# Substitution study of a minibinder against a YdhG-like domain-containing protein

The target is a YdhG-like domain-containing protein from Cellulomonas, and the sequence shown may be one domain of it.

Target sequence: MSIDEYVAALPADQAAVATALRSRIDAGLPDAEGRMWHGHPVWLRGDDPVAGFKAFPRWVTLLLWHGSEVTEATDALTASADGTRWSLKITAPDEVDESALDGWLTQLAR

Starting binder, 94 residues: SKYNYSEEEKQAVIDFIISIFDFVKKVADKIKAEQDAGGLSEKQKEEQREILGFLLSLLAFVEYLLEEYDIRNDYVEQRLVNSAIDVIDLLNKL

Every structure and every change in binding described here is a model's prediction, not a measurement, and experiments could disagree.

## 1. R72E

The starting design is the first working design. In this round, R72, in the loop between binder helices 2 and 3, becomes glutamate, reversing its charge. Predicted affinity is lower, and the working design stays as it was.

R72 lies against the target's R58 despite their matching positive charges. E72 has the opposite charge but hardly meets R58. Binder D70 picks up a salt bridge with R58, while binder E77, on helix 3, loses its own. The likely reason is that the lost packing and the lost E77 pairing outweigh the better charge match.

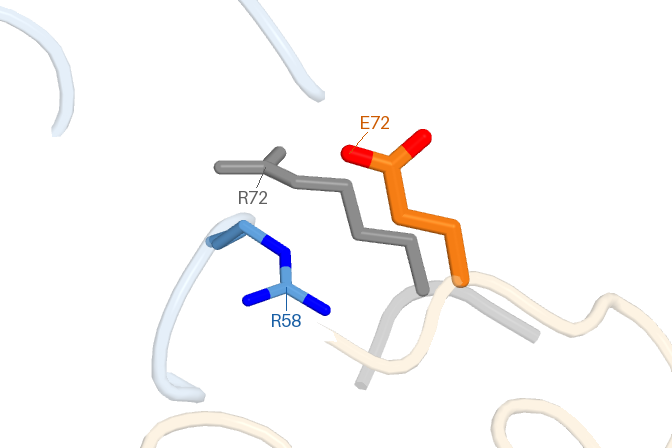
Close-up of R72E with the target's R58; the old side chain is gray, the new one orange and the target blue. Throughout, dashed lines are the polar contacts of just the one model drawn; the text counts only contacts that most of the models share.

## 2. K2N/I85W

Two substitutions are made together: K2N near the binder's N-terminus, and I85W on helix 3. Predicted affinity shows essentially no change, and neither substitution is carried forward.

Position 2 has no steady target contact before or after. I85 packs on the target's L63 and R85, whereas W85 spreads over H40, K54, F56, T61, L63, W65 and R85 and hydrogen-bonds to H40. Elsewhere, binder E77 loses its salt bridge with R58, and V81 and A84 each lose an aromatic contact. The large indole probably gains surface at the expense of its neighbors, which would fit a level result.

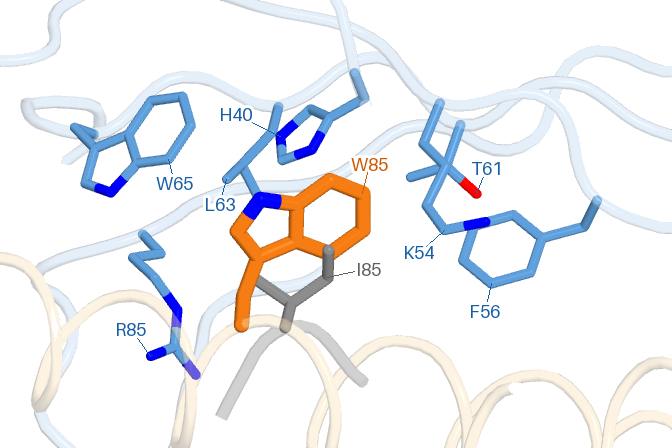
Close-up of I85W with the target's H40, K54, F56, T61, L63, W65 and R85.

## 3. E63F/E77L

Here two binder glutamates turn hydrophobic: E63F on helix 2 and E77L on helix 3. Predicted affinity decreases by a large margin, and the working design is kept.

In that design E63 rests on the target's P57, while E77 forms salt bridges with R58 and K89 and packs on W59. The variant has no reliable predicted placement, so its new contacts cannot be read. Losing a negative charge that faces two positive target residues is a plausible cause, but the pair does not show how much each substitution contributes.

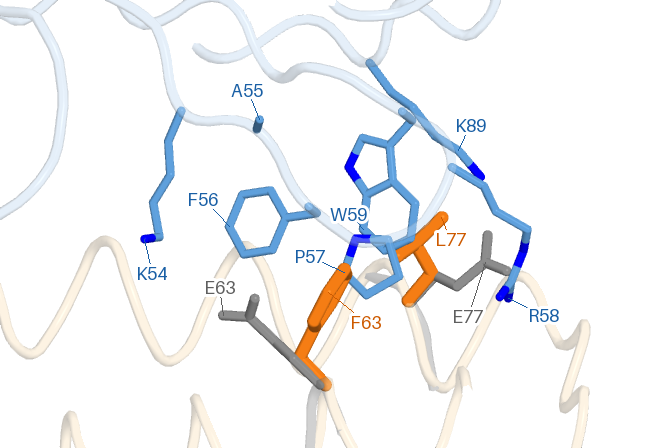
Close-up of E63F and E77L, laid onto the earlier design's pose, with the target's K54, A55, F56, P57, R58, W59 and K89.

## 4. R72K/D86E

Both substitutions in this round preserve charge: R72K in the loop and D86E on helix 3. Predicted affinity is lower, and both are dropped.

K72 still packs on the target's R58, much as R72 does. D86 forms a salt bridge with the target's R85, but E86 scarcely reaches it. Binder E63 gains a salt bridge with K54 and a contact with F56, while E67 leaves P57. The glutamate's extra length may spoil the pairing with R85, though the two substitutions cannot be separated.

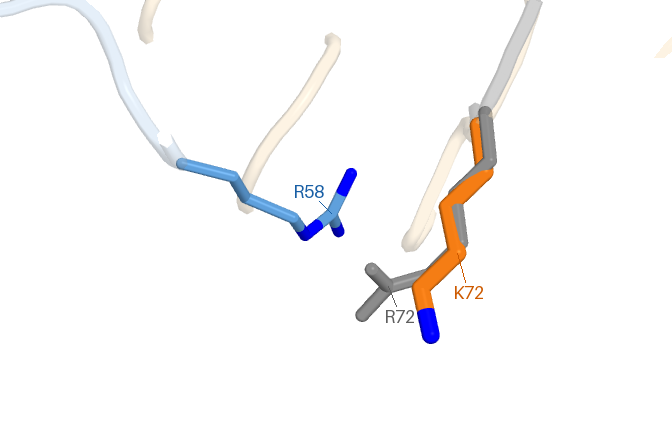
Close-up of R72K with the target's R58.

## 5. I88W/N92G

This round changes two positions one turn apart on helix 3: I88 becomes tryptophan and N92 becomes glycine. Predicted affinity is higher, and both substitutions enter the working design.

I88 packs on the target's W37 and H38. W88 covers W37, H40, K54 and L63, while G92 gives up most of N92's contact with W37. Binder E63 also gains a salt bridge with K54 and packs on F56. Some contacts disappear: E67 with P57, A84 with F56, and D86 with R85. A broad aromatic side chain probably suits this mixed aromatic and aliphatic patch, but no variant separates its effect from that of the glycine.

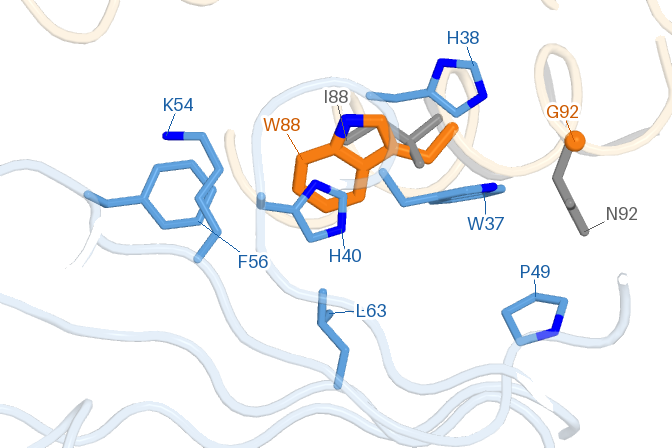
Close-up of I88W and N92G with the target's W37, H38, H40, P49, K54, F56 and L63.

## 6. D89L

D89, next to the new W88 on helix 3, is replaced by leucine. Predicted affinity increases again, and L89 joins W88 and G92 in the working design.

D89 both packs on the target's R85 and forms a salt bridge with it. L89 keeps the packing but cannot keep the salt bridge, and the backbone hydrogen bond from binder L66 to R58 also disappears. The contact list alone would not foretell a gain. One possible reason is that leucine avoids the cost of stripping water from a charged group.

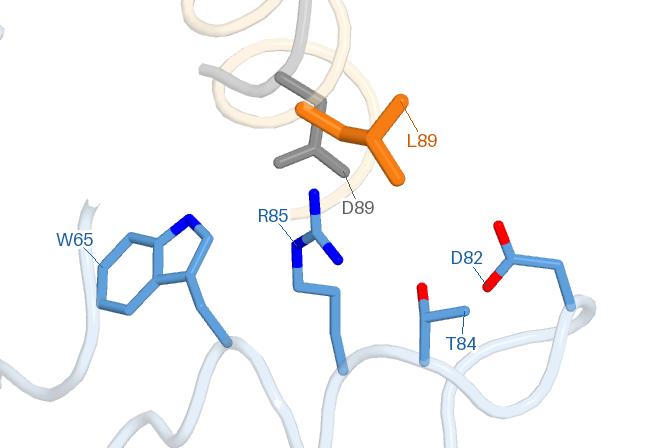
Close-up of D89L with the target's W65, D82, T84 and R85.

## 7. G92D

G92, near the end of helix 3, becomes aspartate. Predicted affinity is lower, so G92 stays.

The glycine only brushes the target's W37. D92 packs on W37 and forms a salt bridge with R85, so the substitution adds contacts and still loses ground. The contacts do not explain this. An acidic group beside an aromatic ring may simply cost more than its pairing returns.

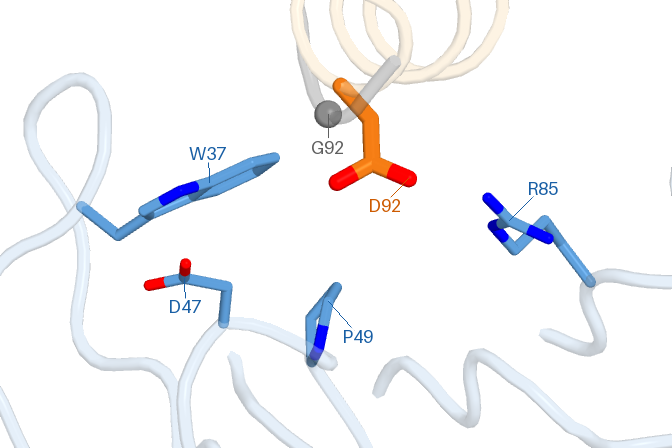
Close-up of G92D with the target's W37, D47, P49 and R85.

## 8. E77R

At position 77 on helix 3, glutamate gives way to arginine, a full charge reversal. Predicted affinity falls steeply, and E77 remains.

E77 bridges the target's R58 and K89 and packs on W59. With R77, the model no longer settles on a dependable arrangement. The likely reason is electrostatic: a positive side chain would face two positive target residues where a negative one had paired with them.

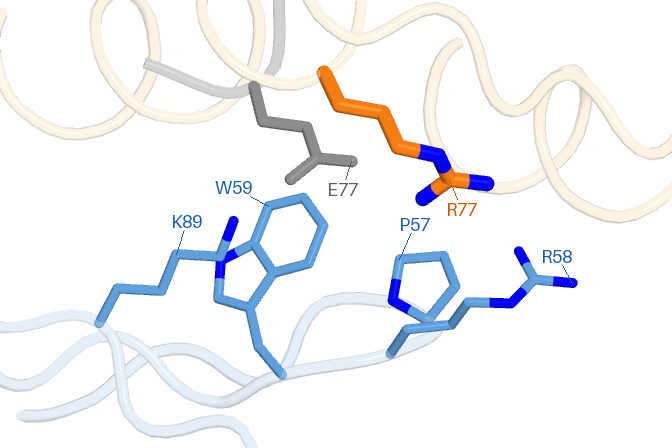
Close-up of E77R with the target's P57, R58, W59 and K89.

## 9. L66A

L66, on helix 2, is trimmed to alanine. Predicted affinity is much lower, and L66 is retained.

In the working design L66 makes only light contact with the target's P57, R58 and W59, so the size of the drop is larger than those contacts suggest. The variant's predicted pose is too uncertain to interpret. Lost hydrophobic bulk is the simplest explanation, though the contacts do not establish it.

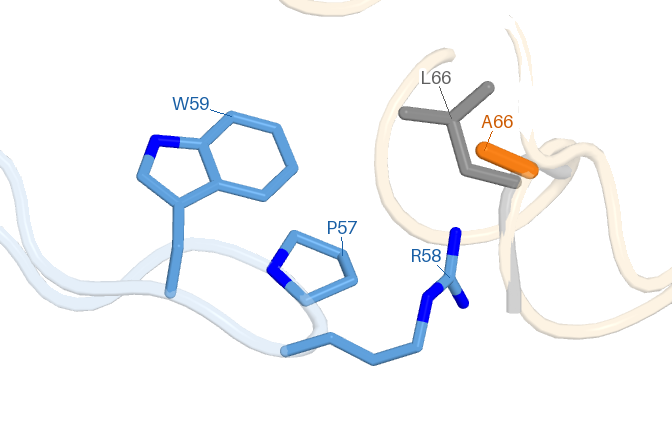
Close-up of L66A, laid onto the earlier design's pose, with the target's P57, R58 and W59.

## 10. A60E/G92D

G92D returns, now together with A60E on helix 2. Predicted affinity is lower, and the working design is unchanged.

Neither A60 nor E60 has a steady target contact. D92 again packs on the target's W37 and pairs with R85, and it also hydrogen-bonds to W65. Meanwhile W88 loses its contact with W37. The aspartate may be competing with the tryptophan for W37. G92D is also unfavorable alone, so this round says little about A60E.

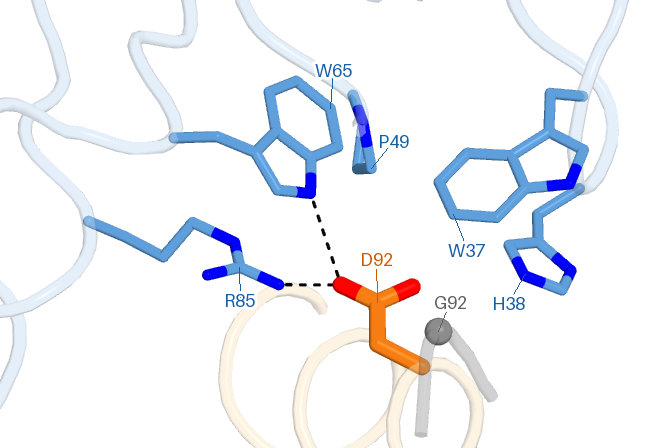
Close-up of G92D with the target's W37, H38, P49, W65 and R85.

## 11. E77L

This round tests E77L by itself on helix 3. Predicted affinity drops sharply, and the glutamate stays.

E77 holds salt bridges with the target's R58 and K89 while packing on W59. The L77 variant yields no trustworthy pose. Leucine could still offer a greasy surface to W59 but cannot pair with either positive residue, which suggests that the charge matters here.

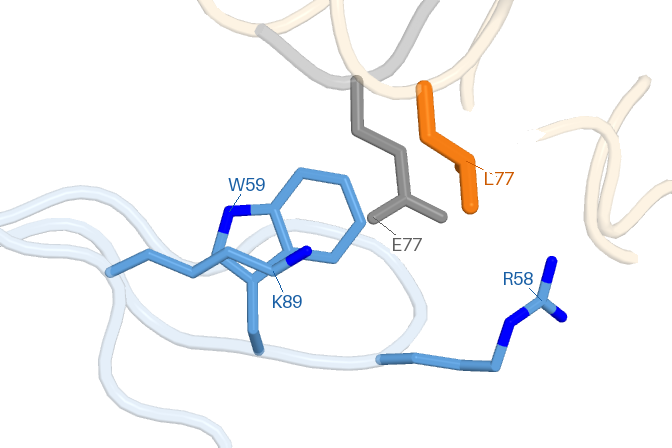
Close-up of E77L with the target's R58, W59 and K89.

## 12. E63W

E63, on helix 2, becomes tryptophan. Predicted affinity is far lower, and E63 is kept.

E63 now forms a salt bridge with the target's K54 and packs on F56 and P57. The model cannot place the W63 variant with confidence. Although the neighboring proline and phenylalanine might seem to invite an aromatic residue, tryptophan is bulkier and cannot replace the charge pairing with K54. Either property could account for the loss.

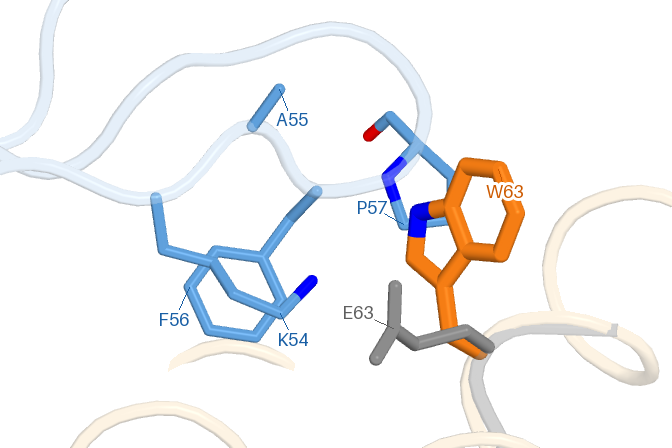
Close-up of E63W, laid onto the earlier design's pose, with the target's K54, A55, F56 and P57.

## 13. E77W/I85S

Two helix 3 positions change: E77W brings in a large aromatic, and I85S a small polar residue. Predicted affinity is drastically lower, and neither is adopted.

E77 pairs with the target's R58 and K89 and packs on W59; I85 packs on L63 and R85. No credible pose emerges for the variant. Tryptophan removes the negative charge and serine removes hydrophobic bulk, so both may contribute, in proportions this round cannot show.

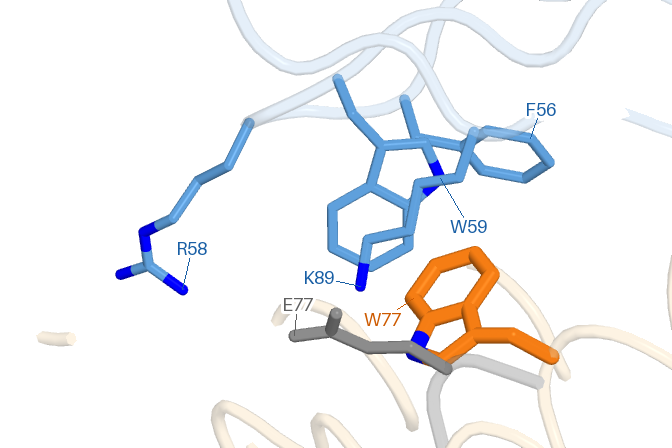
Close-up of E77W with the target's F56, R58, W59 and K89.

## 14. L91F

L91, close to the end of helix 3, becomes phenylalanine. Predicted affinity decreases greatly, and L91 remains.

Both residues pack on the target's H38, so the direct contact survives. What changes is nearby: W88 loses its contact with W37. The larger ring may crowd this region, but one lost contact hardly accounts for so large a drop.

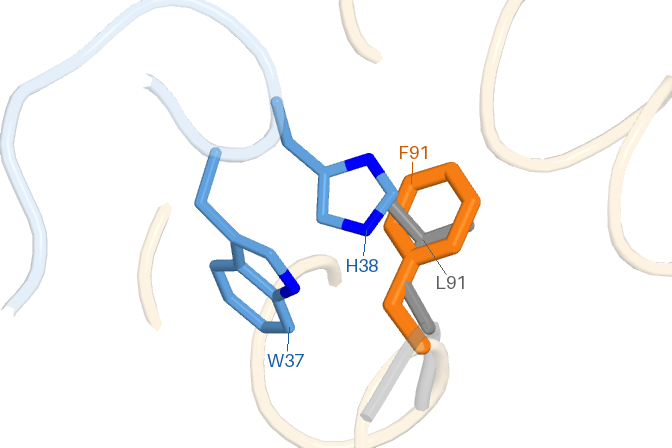
Close-up of L91F with the target's W37 and H38.

## 15. L66W

Position 66 on helix 2 now goes the other way in size, from leucine to tryptophan. Predicted affinity is again much lower, and L66 stays.

L66 touches the target's P57, R58 and W59 only lightly, whereas W66 packs firmly on all three. In exchange, E63 loses its packing on P57. More contact does not help here, perhaps because the indole is too large for the space between the helix and the target.

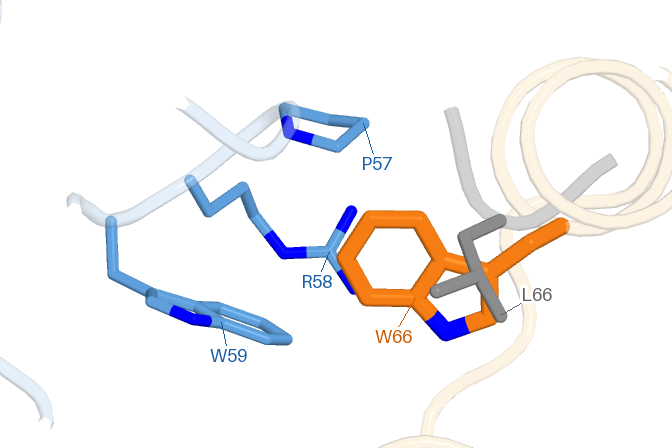
Close-up of L66W with the target's P57, R58 and W59.

## 16. E63F/I71W

E63F on helix 2 is joined by I71W in the loop. Predicted affinity is far lower, and both are rejected.

E63 pairs with the target's K54 and packs on F56 and P57, while I71 hydrogen-bonds to R58 through its backbone. The variant has no well-defined predicted pose. Phenylalanine cannot pair with K54, which may be part of the cause; the share due to W71 is unknown.

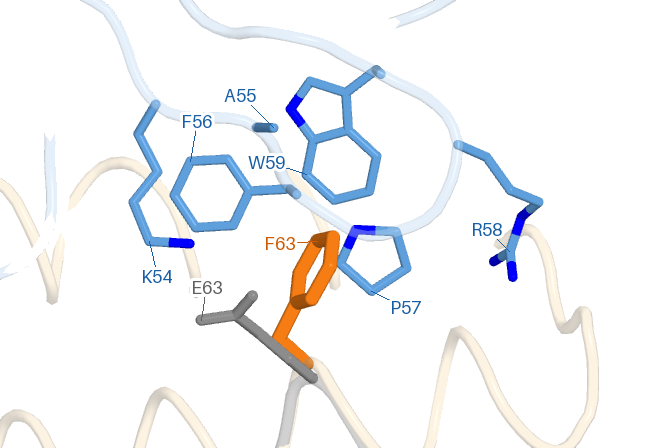
Close-up of E63F, laid onto the earlier design's pose, with the target's K54, A55, F56, P57, R58 and W59.

## 17. I71V/V81A

Two hydrophobic residues are trimmed: I71V in the loop and V81A on helix 3. Predicted affinity falls heavily, and the working design stands.

I71 contributes a backbone hydrogen bond to the target's R58, and V81 packs on F56 and W59. The model offers no firm pose for the pair. Alanine has less surface to set against two aromatic rings, a plausible but unisolated reason.

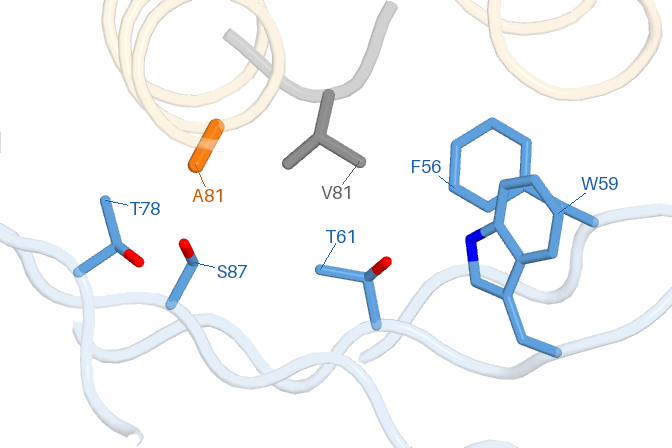
Close-up of V81A with the target's F56, W59, T61, T78 and S87.

## 18. D70E/I71G

Neighboring loop residues change together: D70E and I71G. Predicted affinity is much lower, and neither substitution is kept.

D70 has only a marginal contact with the target's R58, while I71 makes its backbone hydrogen bond to the same residue. The variant's placement is unreliable. Glycine's added flexibility may loosen the loop, but the effect cannot be assigned to either position.

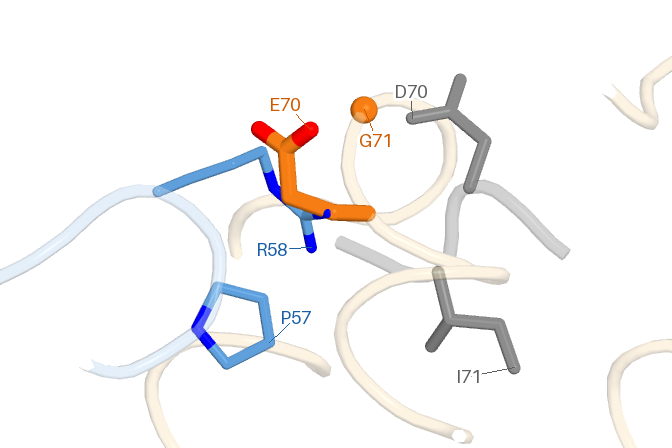
Close-up of D70E and I71G, laid onto the earlier design's pose, with the target's P57 and R58.

## 19. L66I/W88F

L66I on helix 2 is paired with W88F on helix 3. Predicted affinity is lower, and the working design holds.

I66 packs on the target's P57, in place of L66's light touches on P57, R58 and W59. F88 keeps contact with H40, K54 and L63 but exchanges W37 for H38. Phenylalanine's smaller aromatic surface may explain part of the loss, though the isoleucine could matter too.

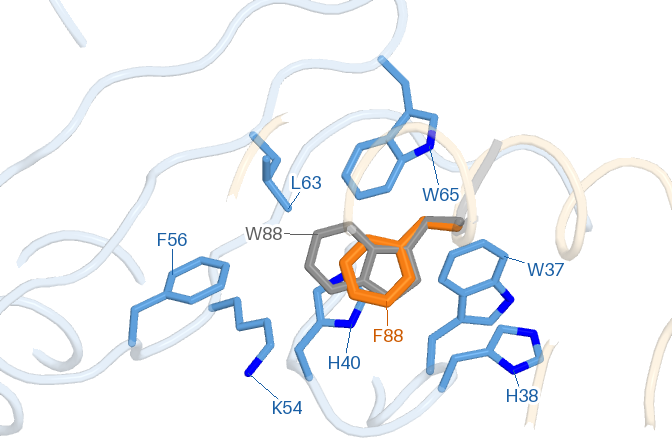
Close-up of W88F with the target's W37, H38, H40, K54, F56, L63 and W65.

## Final design

The best design carries I88W, N92G and D89L, and its predicted affinity is far higher than that of the starting design.

Final binder sequence: SKYNYSEEEKQAVIDFIISIFDFVKKVADKIKAEQDAGGLSEKQKEEQREILGFLLSLLAFVEYLLEEYDIRNDYVEQRLVNSAIDVWLLLGKL

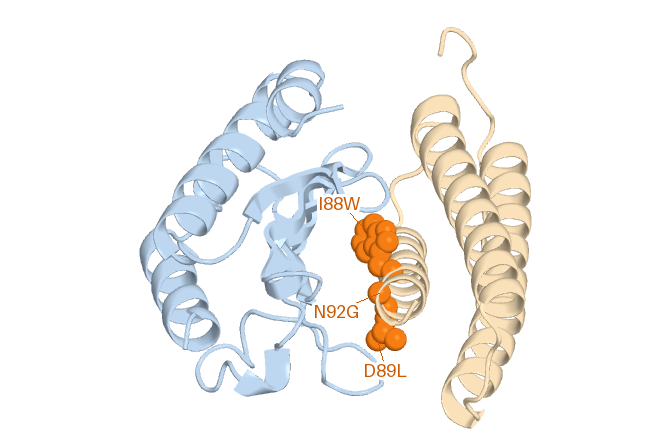
The whole final complex, with the target pale blue, the binder pale orange and the side chains that differ from the start shown as orange spheres.

## What this target wants from a binder

The predictions favor a negative side chain at position 77, facing the target's R58 and K89 beside W59. Leucine and arginine each fail there alone, and tryptophan fails alongside I85S. Glutamate is also favored at 63, near K54, F56 and P57: tryptophan fails alone, and phenylalanine fails in two pairs.

Around W37, H40, K54 and L63, a broad aromatic at 88 looks best. The support is indirect, since W88 arrived with G92 and F88 was tried only with L66I. Glycine is favored over aspartate at 92, and leucine over aspartate at 89. A salt bridge with the target's R85 is therefore not a dependable gain at these positions.

Size needs restraint. Leucine is favored at 66 over both alanine and tryptophan, and at 91 over phenylalanine. At 85, tryptophan brings many contacts but no net benefit when paired with K2N. Arginine at 72 is favored over glutamate, while lysine was tested only with D86E.

The predictions also advise caution at 70, 71 and 81, where every change tried came in a losing pair and no single culprit can be named. The broader lesson is to match charge and fit first, because added contacts alone often fail to raise predicted affinity.